A nanobody against a myxobacterial SCP domain

A histidine set in a helix, its ring able both to form hydrogen bonds and to pack against other side chains, was the most distinctive residue of a site otherwise built largely from loops and strands. The site belonged to an SCP domain-containing protein from Myxococcales, and the binder was a nanobody of 119 residues. All structures and binding outcomes described here were computed, and none was measured.

Target sequence: MPPVRWSKQLAATAQAWADRCDFEHSQGSYGENLSARSHSSSAEEIVASWASEADHYNYASNRCAAGQVCGHYTQVVWRDSTEIGCGVAVCSRNSPFGGGEWIMAVCNYSPAGNYVGERPY

Starting nanobody: QVQLVESGGGLVQAGGTLKLSCAASGSISDFEFMAWYRQAPGKQRELVASIFNGSGANYADSVKGRFTISKDNAENTLYLRMNSLKPEDTAVYYCKALLGRRYRSSTYWGQGTQVTVSS

Computed backbone of the complex, before any changes:
């Protein structure tokens, strides 16, 4: 069985945050992955983009390659995070792309991962 | 943890040039997103320009062709070069960063720098 379960509560929290259409992290206590897209994107494409950060993550050193971001990946695979919930909004304002419609995707994780100095697995 | 401090604002005549700086107290090489926003009196804060990690720059339509965003990882500084300034560009300019996180999201804003463009 997969170690992570879907949480309706986390999904509701993530959806409420996505609906604000402000591209920024919430101030909640959950782990959080964000994605902003200027074009239609499937959930699979968004998750694949987060997972692809594995290409830049070195497990032995627990470090990300210089100039790269790995924190979406490490949260995705964080072994102690047992629940996930996600929300997606189509936004018509506050575009981080300079204008037009955009997609705000939010996933929350509980318990939160990505503690400094800890390996994800 | 990260502090962002904007500088380079001031008074300039229409048609002039300014370069804003946003100095970070730590490394910016692994940011997810950095951006310049502005807020004119009586208006909502709006995006001016942004950089996503691994992607090119984005600009609001009102500044395309006139403004250039860039970052210098060695100096941990985000820049906004503003050419052909107009009175409509008068605003407080803010730097925003979304950096890597431990167990919570991390979003940082600077305190702002005033830009005033006279006609």
């Amino acid at each position: 069985m997969p170690p992570v379960r879907w949480s309706k509560q986390l999904a509701a929290t993530a959806q409420a945050w996505a609906d604000r259409c402000d591209f920024e992290h919430s101030q909640g206590s959950y782990g959080e992955n964000l994605s902003a897209r200027s074009h239609s994107s499937s959930a699979e494409e968004i998750v694949a983009s987060w997972a692809s950060e594995a290409d830049h993550y070195n497990y032995a050193s627990n470090r990300c390659a210089a100039g790269q971001v790995c924190g979406h990946y490490t949260q995705v695979v964080w072994r102690d995070s047992t629940e996930i919930g996600c929300g997606v909004a189509v936004c018509s304002r506050n575009s981080p792309f300079g204008g037009g419609e955009w997609i705000m995707a939010v996933c929350n994780y509980s318990p939160a991962g990505n503690y400094v100095g800890e390996r994800p697995y | 943890q990260v502090q962002l401090v904007e500088s380079g604002g001031g008074l300039v005549q229409a048609g002039g040039t300014l370069k804003l700086s946003c100095a970070a107290s730590g490394s910016i090489s692994d940011f997810e997103f950095m951006a310049w926003y502005r807020q004119a009196p009586g208006k909502q804060r709006e995006l001016v320009a942004s950089i996503f990690n691994g992607s090119g720059a984005n600009y609001a339509d009102s500044v395309k062709g006139r403004f250039t965003i860039s970052k210098d990882n060695a100096e941990n500084t985000l820049y906004l070069r503003m050419n052909s300034l107009k009175p409509e560009d008068t605003a407080v300019y803010y730097c925003k960063a979304l950096l890597g996180r431990r167990y919570r999201s991390s979003t940082y804003w600077g305190q702002g720098t005033q830009v005033t463009v006279s006609s």

Residues were numbered sequentially along each chain, without an antibody numbering scheme. At the start, the histidine, target H72, formed a hydrogen bond with binder E32 in CDR1. Binder F33 and F52 lay against target F23 and P96, and binder K96 in CDR3 made a salt bridge with target E24. Each step applied one or more replacements to the reference, meaning the best design so far, and was compared with it.

The first step, F52Y/N53A/Y59D in CDR2, came out behind in the prediction. Binder F52 had packed against target F23, A36, P96 and F97. The tyrosine added a hydrogen bond to the A36 backbone but lost P96, while alanine at binder position 53 gave up a hydrogen bond to the target G67 backbone and contact with V69. Position 59 was marginal before and after. No single replacement could be blamed, and the starting design remained the reference.

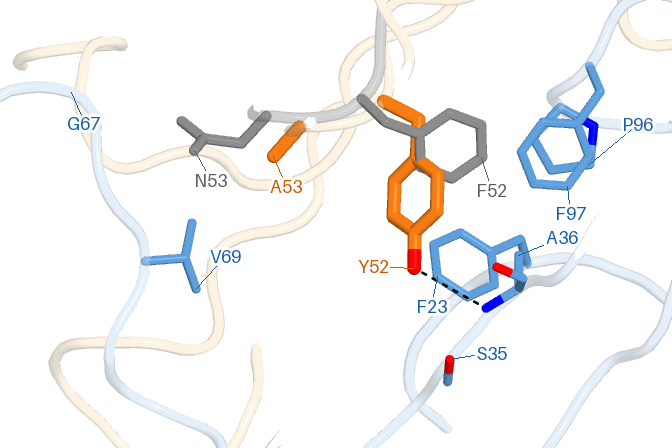
F52Y and N53A near target F23, A36, G67, V69, P96 and F97, with old side chains in gray, new ones in orange and target residues in blue. The close-ups each come from a single predicted structure, whose polar contacts are dashed; the description keeps to bonds found in a majority of the models.

With F52V alone, predicted affinity decreased sharply. Of the four target residues that the phenyl ring had touched, valine reached only F97, and neighboring binder N53 lost its bond to target G67. A small branched side chain was probably unable to span this broad nonpolar patch.

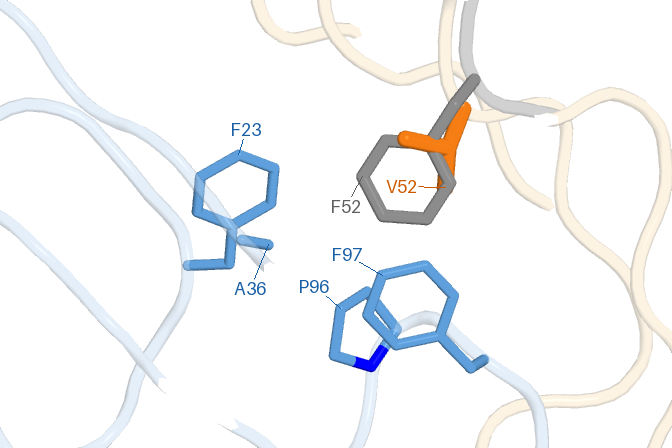
F52V with target F23, A36, P96 and F97.

E32N, in CDR1, made the modelled interface deteriorate severely. Asparagine still packed against target V69, but the hydrogen bond to H72 was gone. A shorter, neutral amide appeared to be a poor substitute for a carboxylate beside the histidine.

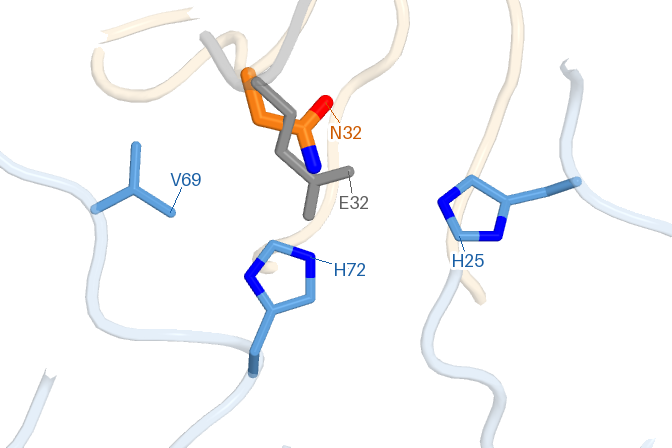
Binder E32N with target H25, V69 and H72.

Y59E left predicted affinity about level. The CDR2 tyrosine had only grazed target F97 and G98, and glutamate grazed G98 alone. Hydrogen bonds appeared from binder L47, N58 and D61 to target N94, P96 and G98, respectively, but brought no clear advantage, and the reference stood.

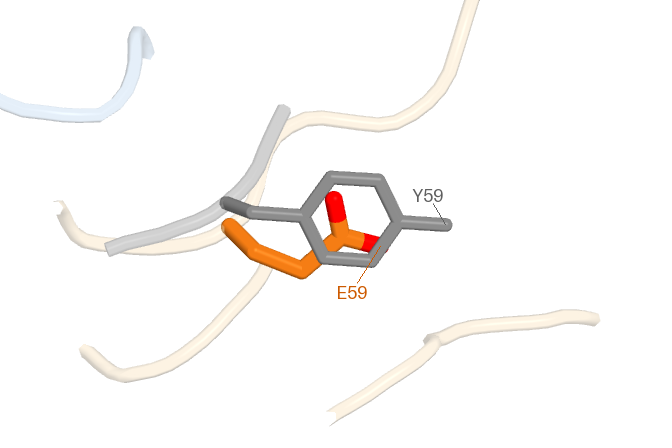
Y59E, with no target residue close enough to be drawn.

The combination D30S/F33Y/S105R came out behind in the prediction. In CDR1, position 30 stayed at the fringe of target Q68 and V69, and Y33 packed on F23 and P96 as the phenylalanine had. In CDR3, arginine lost the contact that S105 had made with target H25, although binder S106 took it up. These modest changes did not explain the decline.

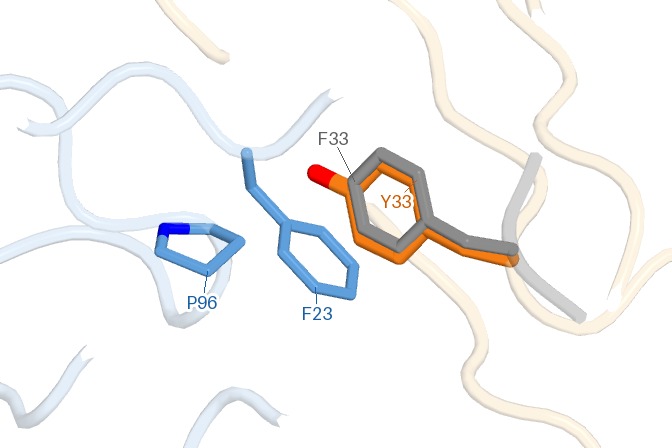
F33Y with target F23 and P96.

For R104L in CDR3, the modelled interface was essentially unchanged. A hydrogen bond from the arginine to the target G28 backbone gave way to leucine packing against S29. The position seemed to accept either kind of contact, and the replacement was not retained.

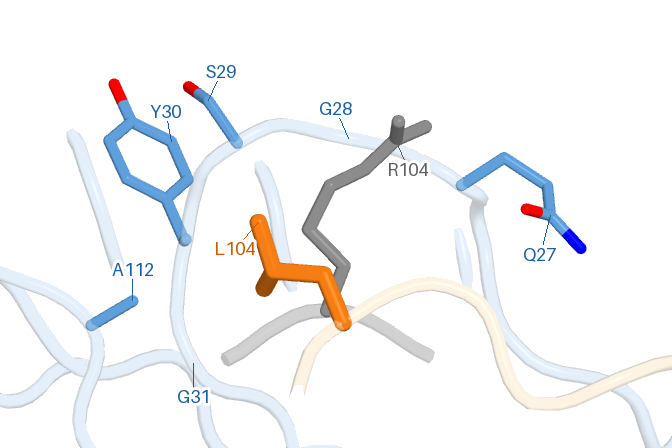
R104L with target Q27, G28, S29 and Y30.

Predicted affinity decreased with E32D. Aspartate preserved the hydrogen bond to target H72 but, being one methylene shorter, no longer packed on V69, and binder N53 lost its bond to target G67. The penalty was smaller than with asparagine, suggesting that the acidic group mattered most and its reach came second.

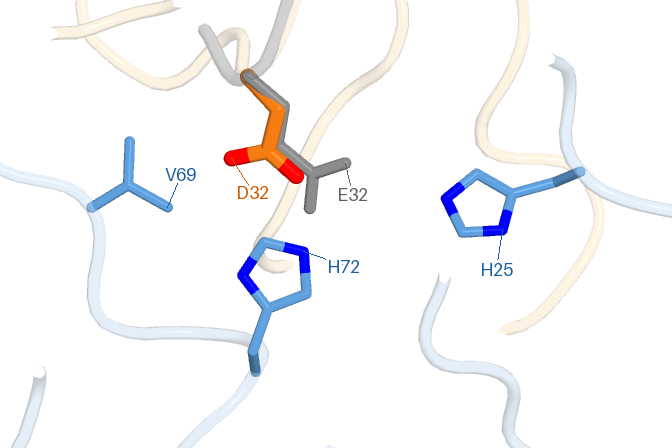
Binder E32D with target H25, V69 and H72.

E32L fell far behind in the prediction. Leucine packed against both target V69 and H72 but could not form a hydrogen bond. Both replacements that lost this bond had now fared much worse than the reference, which implied that nonpolar contact could not stand in for it.

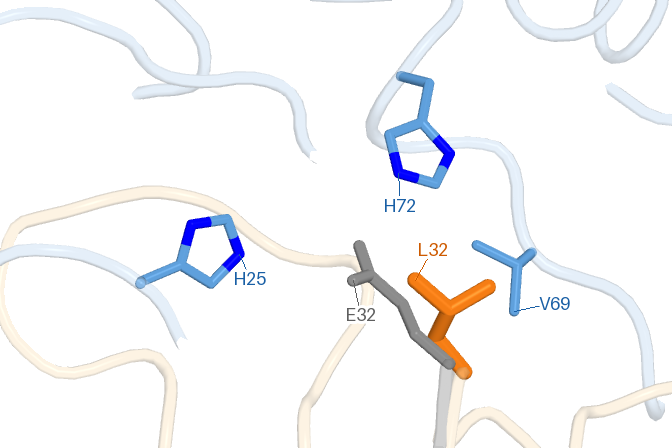
Binder E32L with target H25, V69 and H72.

With R101Y in CDR3, the modelled interface improved. Arginine had merely brushed target N114, whereas tyrosine packed against V69, G71 and H72. The preceding binder residues also gained backbone hydrogen bonds, L99 to target H25 and G100 to L34 and H72. Binder N53 lost contact with target V69, and Y103 with target Y115. The flat ring probably suited the surface exposed around a glycine and helped seat the loop. This design became the reference.

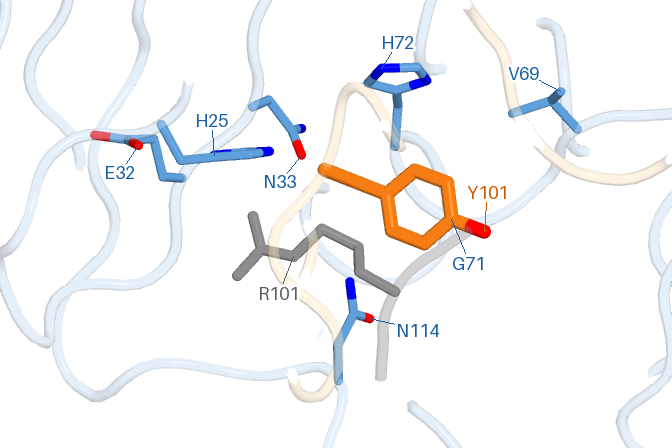
R101Y with target V69, G71, H72 and N114, the old binder laid onto the new pose.

F52R/Y101H/S106T came out far behind in the prediction. The variant could not be placed on the target with confidence, so its contacts were unknown. It had altered both aromatic residues that covered target F23 and G71, as well as a serine resting on H25. A charge on the nonpolar patch was a plausible liability, but the effects could not be separated.

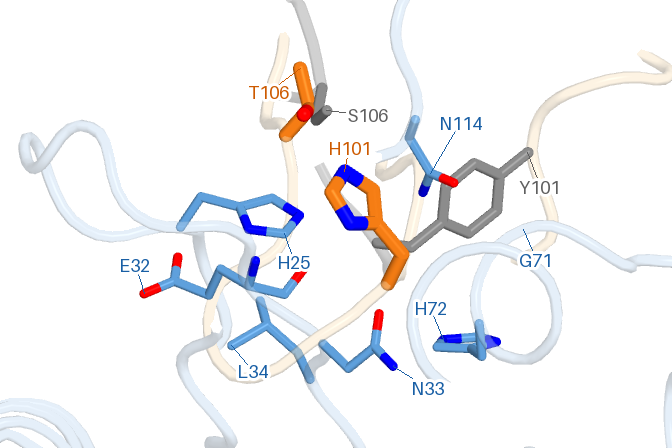
Y101H and S106T with target H25, G71, H72 and N114, the variant laid onto the earlier design's pose.

Y103F made no appreciable difference to predicted affinity. In the reference this CDR3 tyrosine now packed against target N114 and V116, and phenylalanine did the same. The hydroxyl therefore seemed dispensable, though the reference kept it.

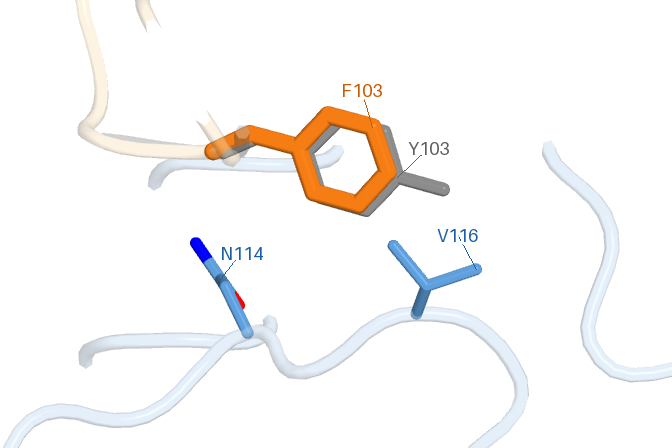
Y103F with target N114 and V116.

The modelled interface deteriorated with R102K. This CDR3 arginine had hydrogen bonded to the backbone of target S26, G28 and Y30 and formed a salt bridge with the target's own E32. Lysine kept the bonds to S26 and G28 and the backbone pairing with target E32, but lost Y30, the salt bridge and a backbone bond to N114. Charge alone was apparently insufficient, since a single amino group cannot serve as many partners as a branched guanidinium.

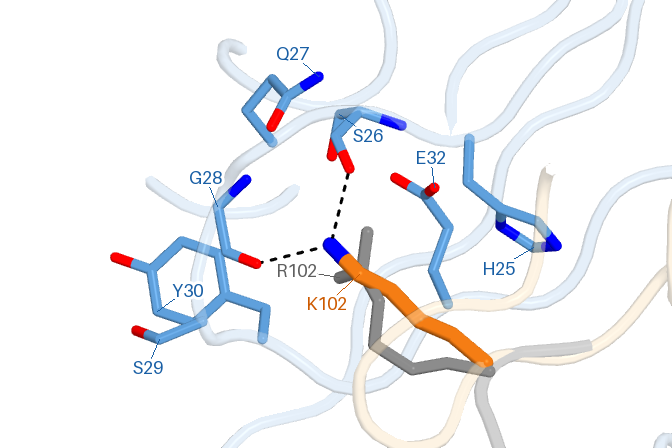
R102K with target S26, G28, Y30 and E32.

D30S/A57T/S105R came out ahead in the prediction and became the reference. Binder position 30 remained at the edge of target V69, and neither position 57 in CDR2 nor position 105 held a lasting contact before or after, so the contacts offered no explanation. Two of these replacements had earlier fared poorly alongside F33Y, but on a different background, and none of the three could be credited individually.

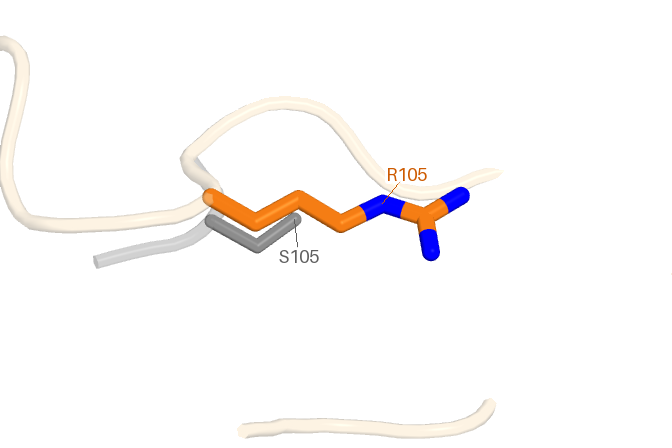
S105R, with no target residue close enough to be drawn.

Y101T decreased predicted affinity. Threonine retained contact with target G71 and H72 and formed hydrogen bonds to E32, N33 and N114, but lost V69 and a backbone bond to H25. Binder R104 also left target V116. The extra polar contacts did not appear to repay the loss of the ring's coverage.

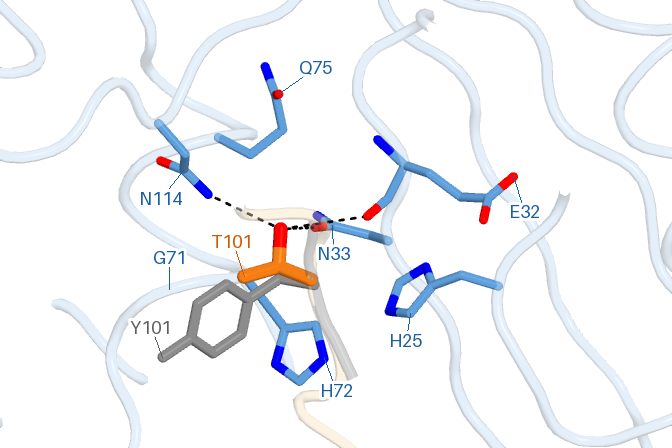
Y101T with target E32, N33, G71, H72 and N114.

After L98F in CDR3, the modelled interface held roughly steady. Phenylalanine kept leucine's contacts with target F23, E24 and L34 and added H25. Binder S30 reached target G67, and T107 traded its hydrogen bond from target H25 to E24. Either nonpolar side chain seemed adequate, and leucine stayed.

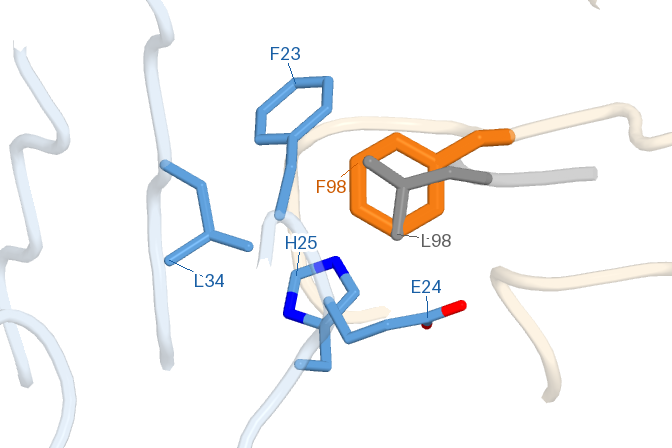
L98F with target F23, E24, H25 and L34.

Predicted affinity decreased steeply with G100R. The glycine backbone had hydrogen bonded to target L34 and H72, and arginine lost both bonds, instead bonding to the target E32 backbone and packing on G71. The binder shifted, and its own E32 moved its hydrogen bond from target H72 to H25. This part of CDR3 probably lay too close to the target to admit a large side chain.

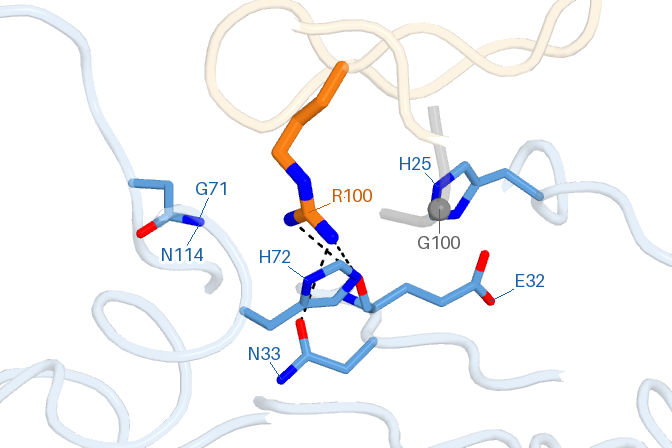
G100R with target E32, N33, G71 and H72, the old binder laid onto the new pose.

F52P/G100N/Y101L caused a large deterioration of the modelled interface. Neither proline nor leucine maintained contact with the target, and asparagine touched G71 without the backbone bonds that glycine had made. The binder again shifted. The result agreed with earlier losses at all three positions, although it could not apportion them.

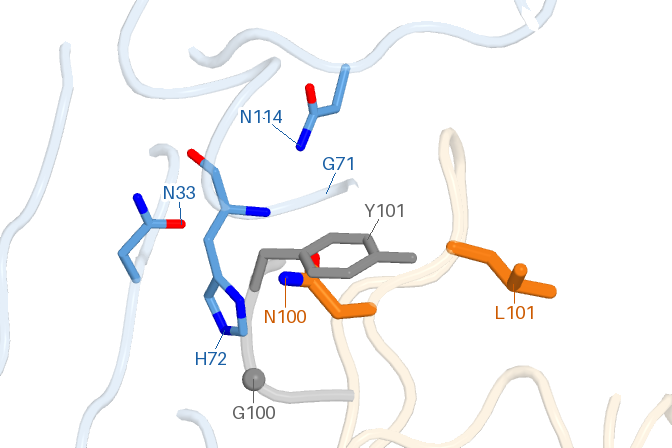
G100N and Y101L with target N33, G71, H72 and N114, the old binder laid onto the new pose.

S106G, in CDR3, came out behind in the prediction. Serine had packed against target H25, which glycine scarcely reached. The binder moved, its E32 gaining a hydrogen bond to target H25 and its R104 losing V116. Removing even this small side chain may have cost the loop some support and made it more flexible.

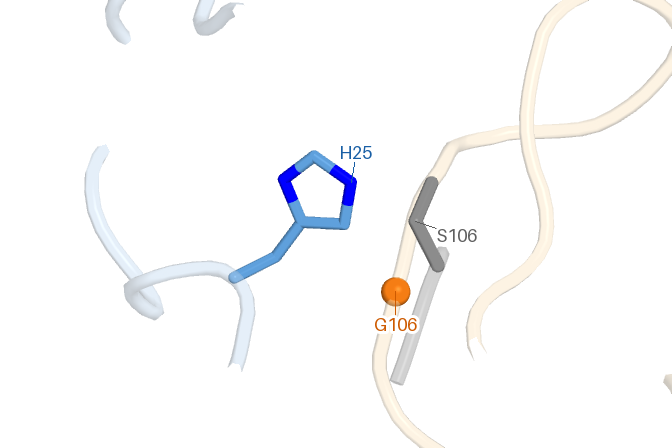
S106G with target H25.

The reversal Y101R brought a large decrease in predicted affinity. Arginine only skimmed target G71 and N114, giving up the packing on V69, G71 and H72 and the backbone bond to H25. Tyrosine had thus been favored over arginine on two backgrounds, probably because its ring settled on a surface that the flexible, charged chain hardly engaged.

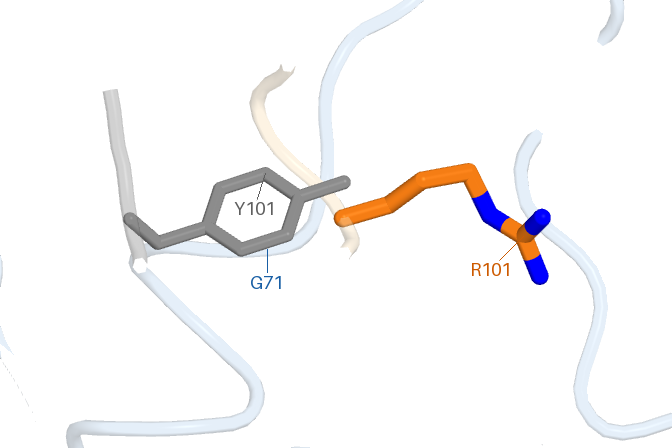
Y101R with target G71, the old binder laid onto the new pose.

The best design overall carried D30S/A57T/R101Y/S105R. It came out far ahead of the starting nanobody in the prediction, and its interface was modelled with confidence.

Final nanobody: QVQLVESGGGLVQAGGTLKLSCAASGSISSFEFMAWYRQAPGKQRELVASIFNGSGTNYADSVKGRFTISKDNAENTLYLRMNSLKPEDTAVYYCKALLGYRYRRSTYWGQGTQVTVSS

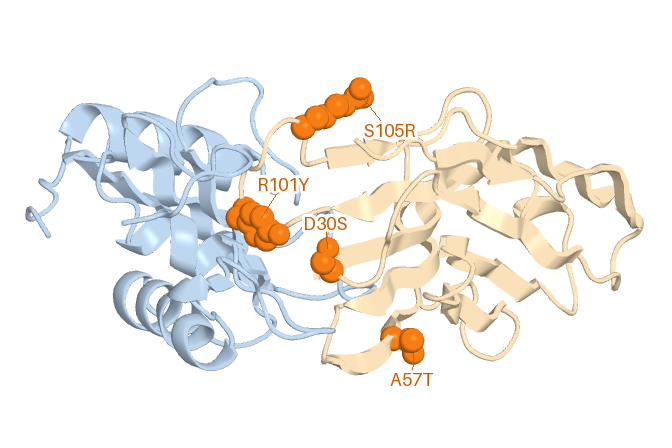
The final complex, with the target in pale blue, the binder in pale orange and side chains that differ from the start as orange spheres.

Taken together, the predictions favored a binder that met target H72 in three ways: with a carboxylate at position 32, preferably glutamate, with the backbone of a glycine at 100, and with a tyrosine at 101 that also covered target V69 and G71. They favored phenylalanine at binder position 52 across target F23, A36, P96 and F97, arginine at 102 to engage the target S26 to Y30 loop and E32, and serine over glycine at 106 against target H25. Binder F33 and the K96 salt bridge to target E24 persisted, but were never tested alone.

The replacements tried at binder positions 59, 98, 103 and 104 were tolerated without predicted gain. The changes to avoid, on this computed evidence, were removing the acid at 32, shrinking the aromatic side chain at 52, exchanging the ring at 101 for threonine or arginine, adding bulk at 100, and treating lysine as equivalent to arginine at 102.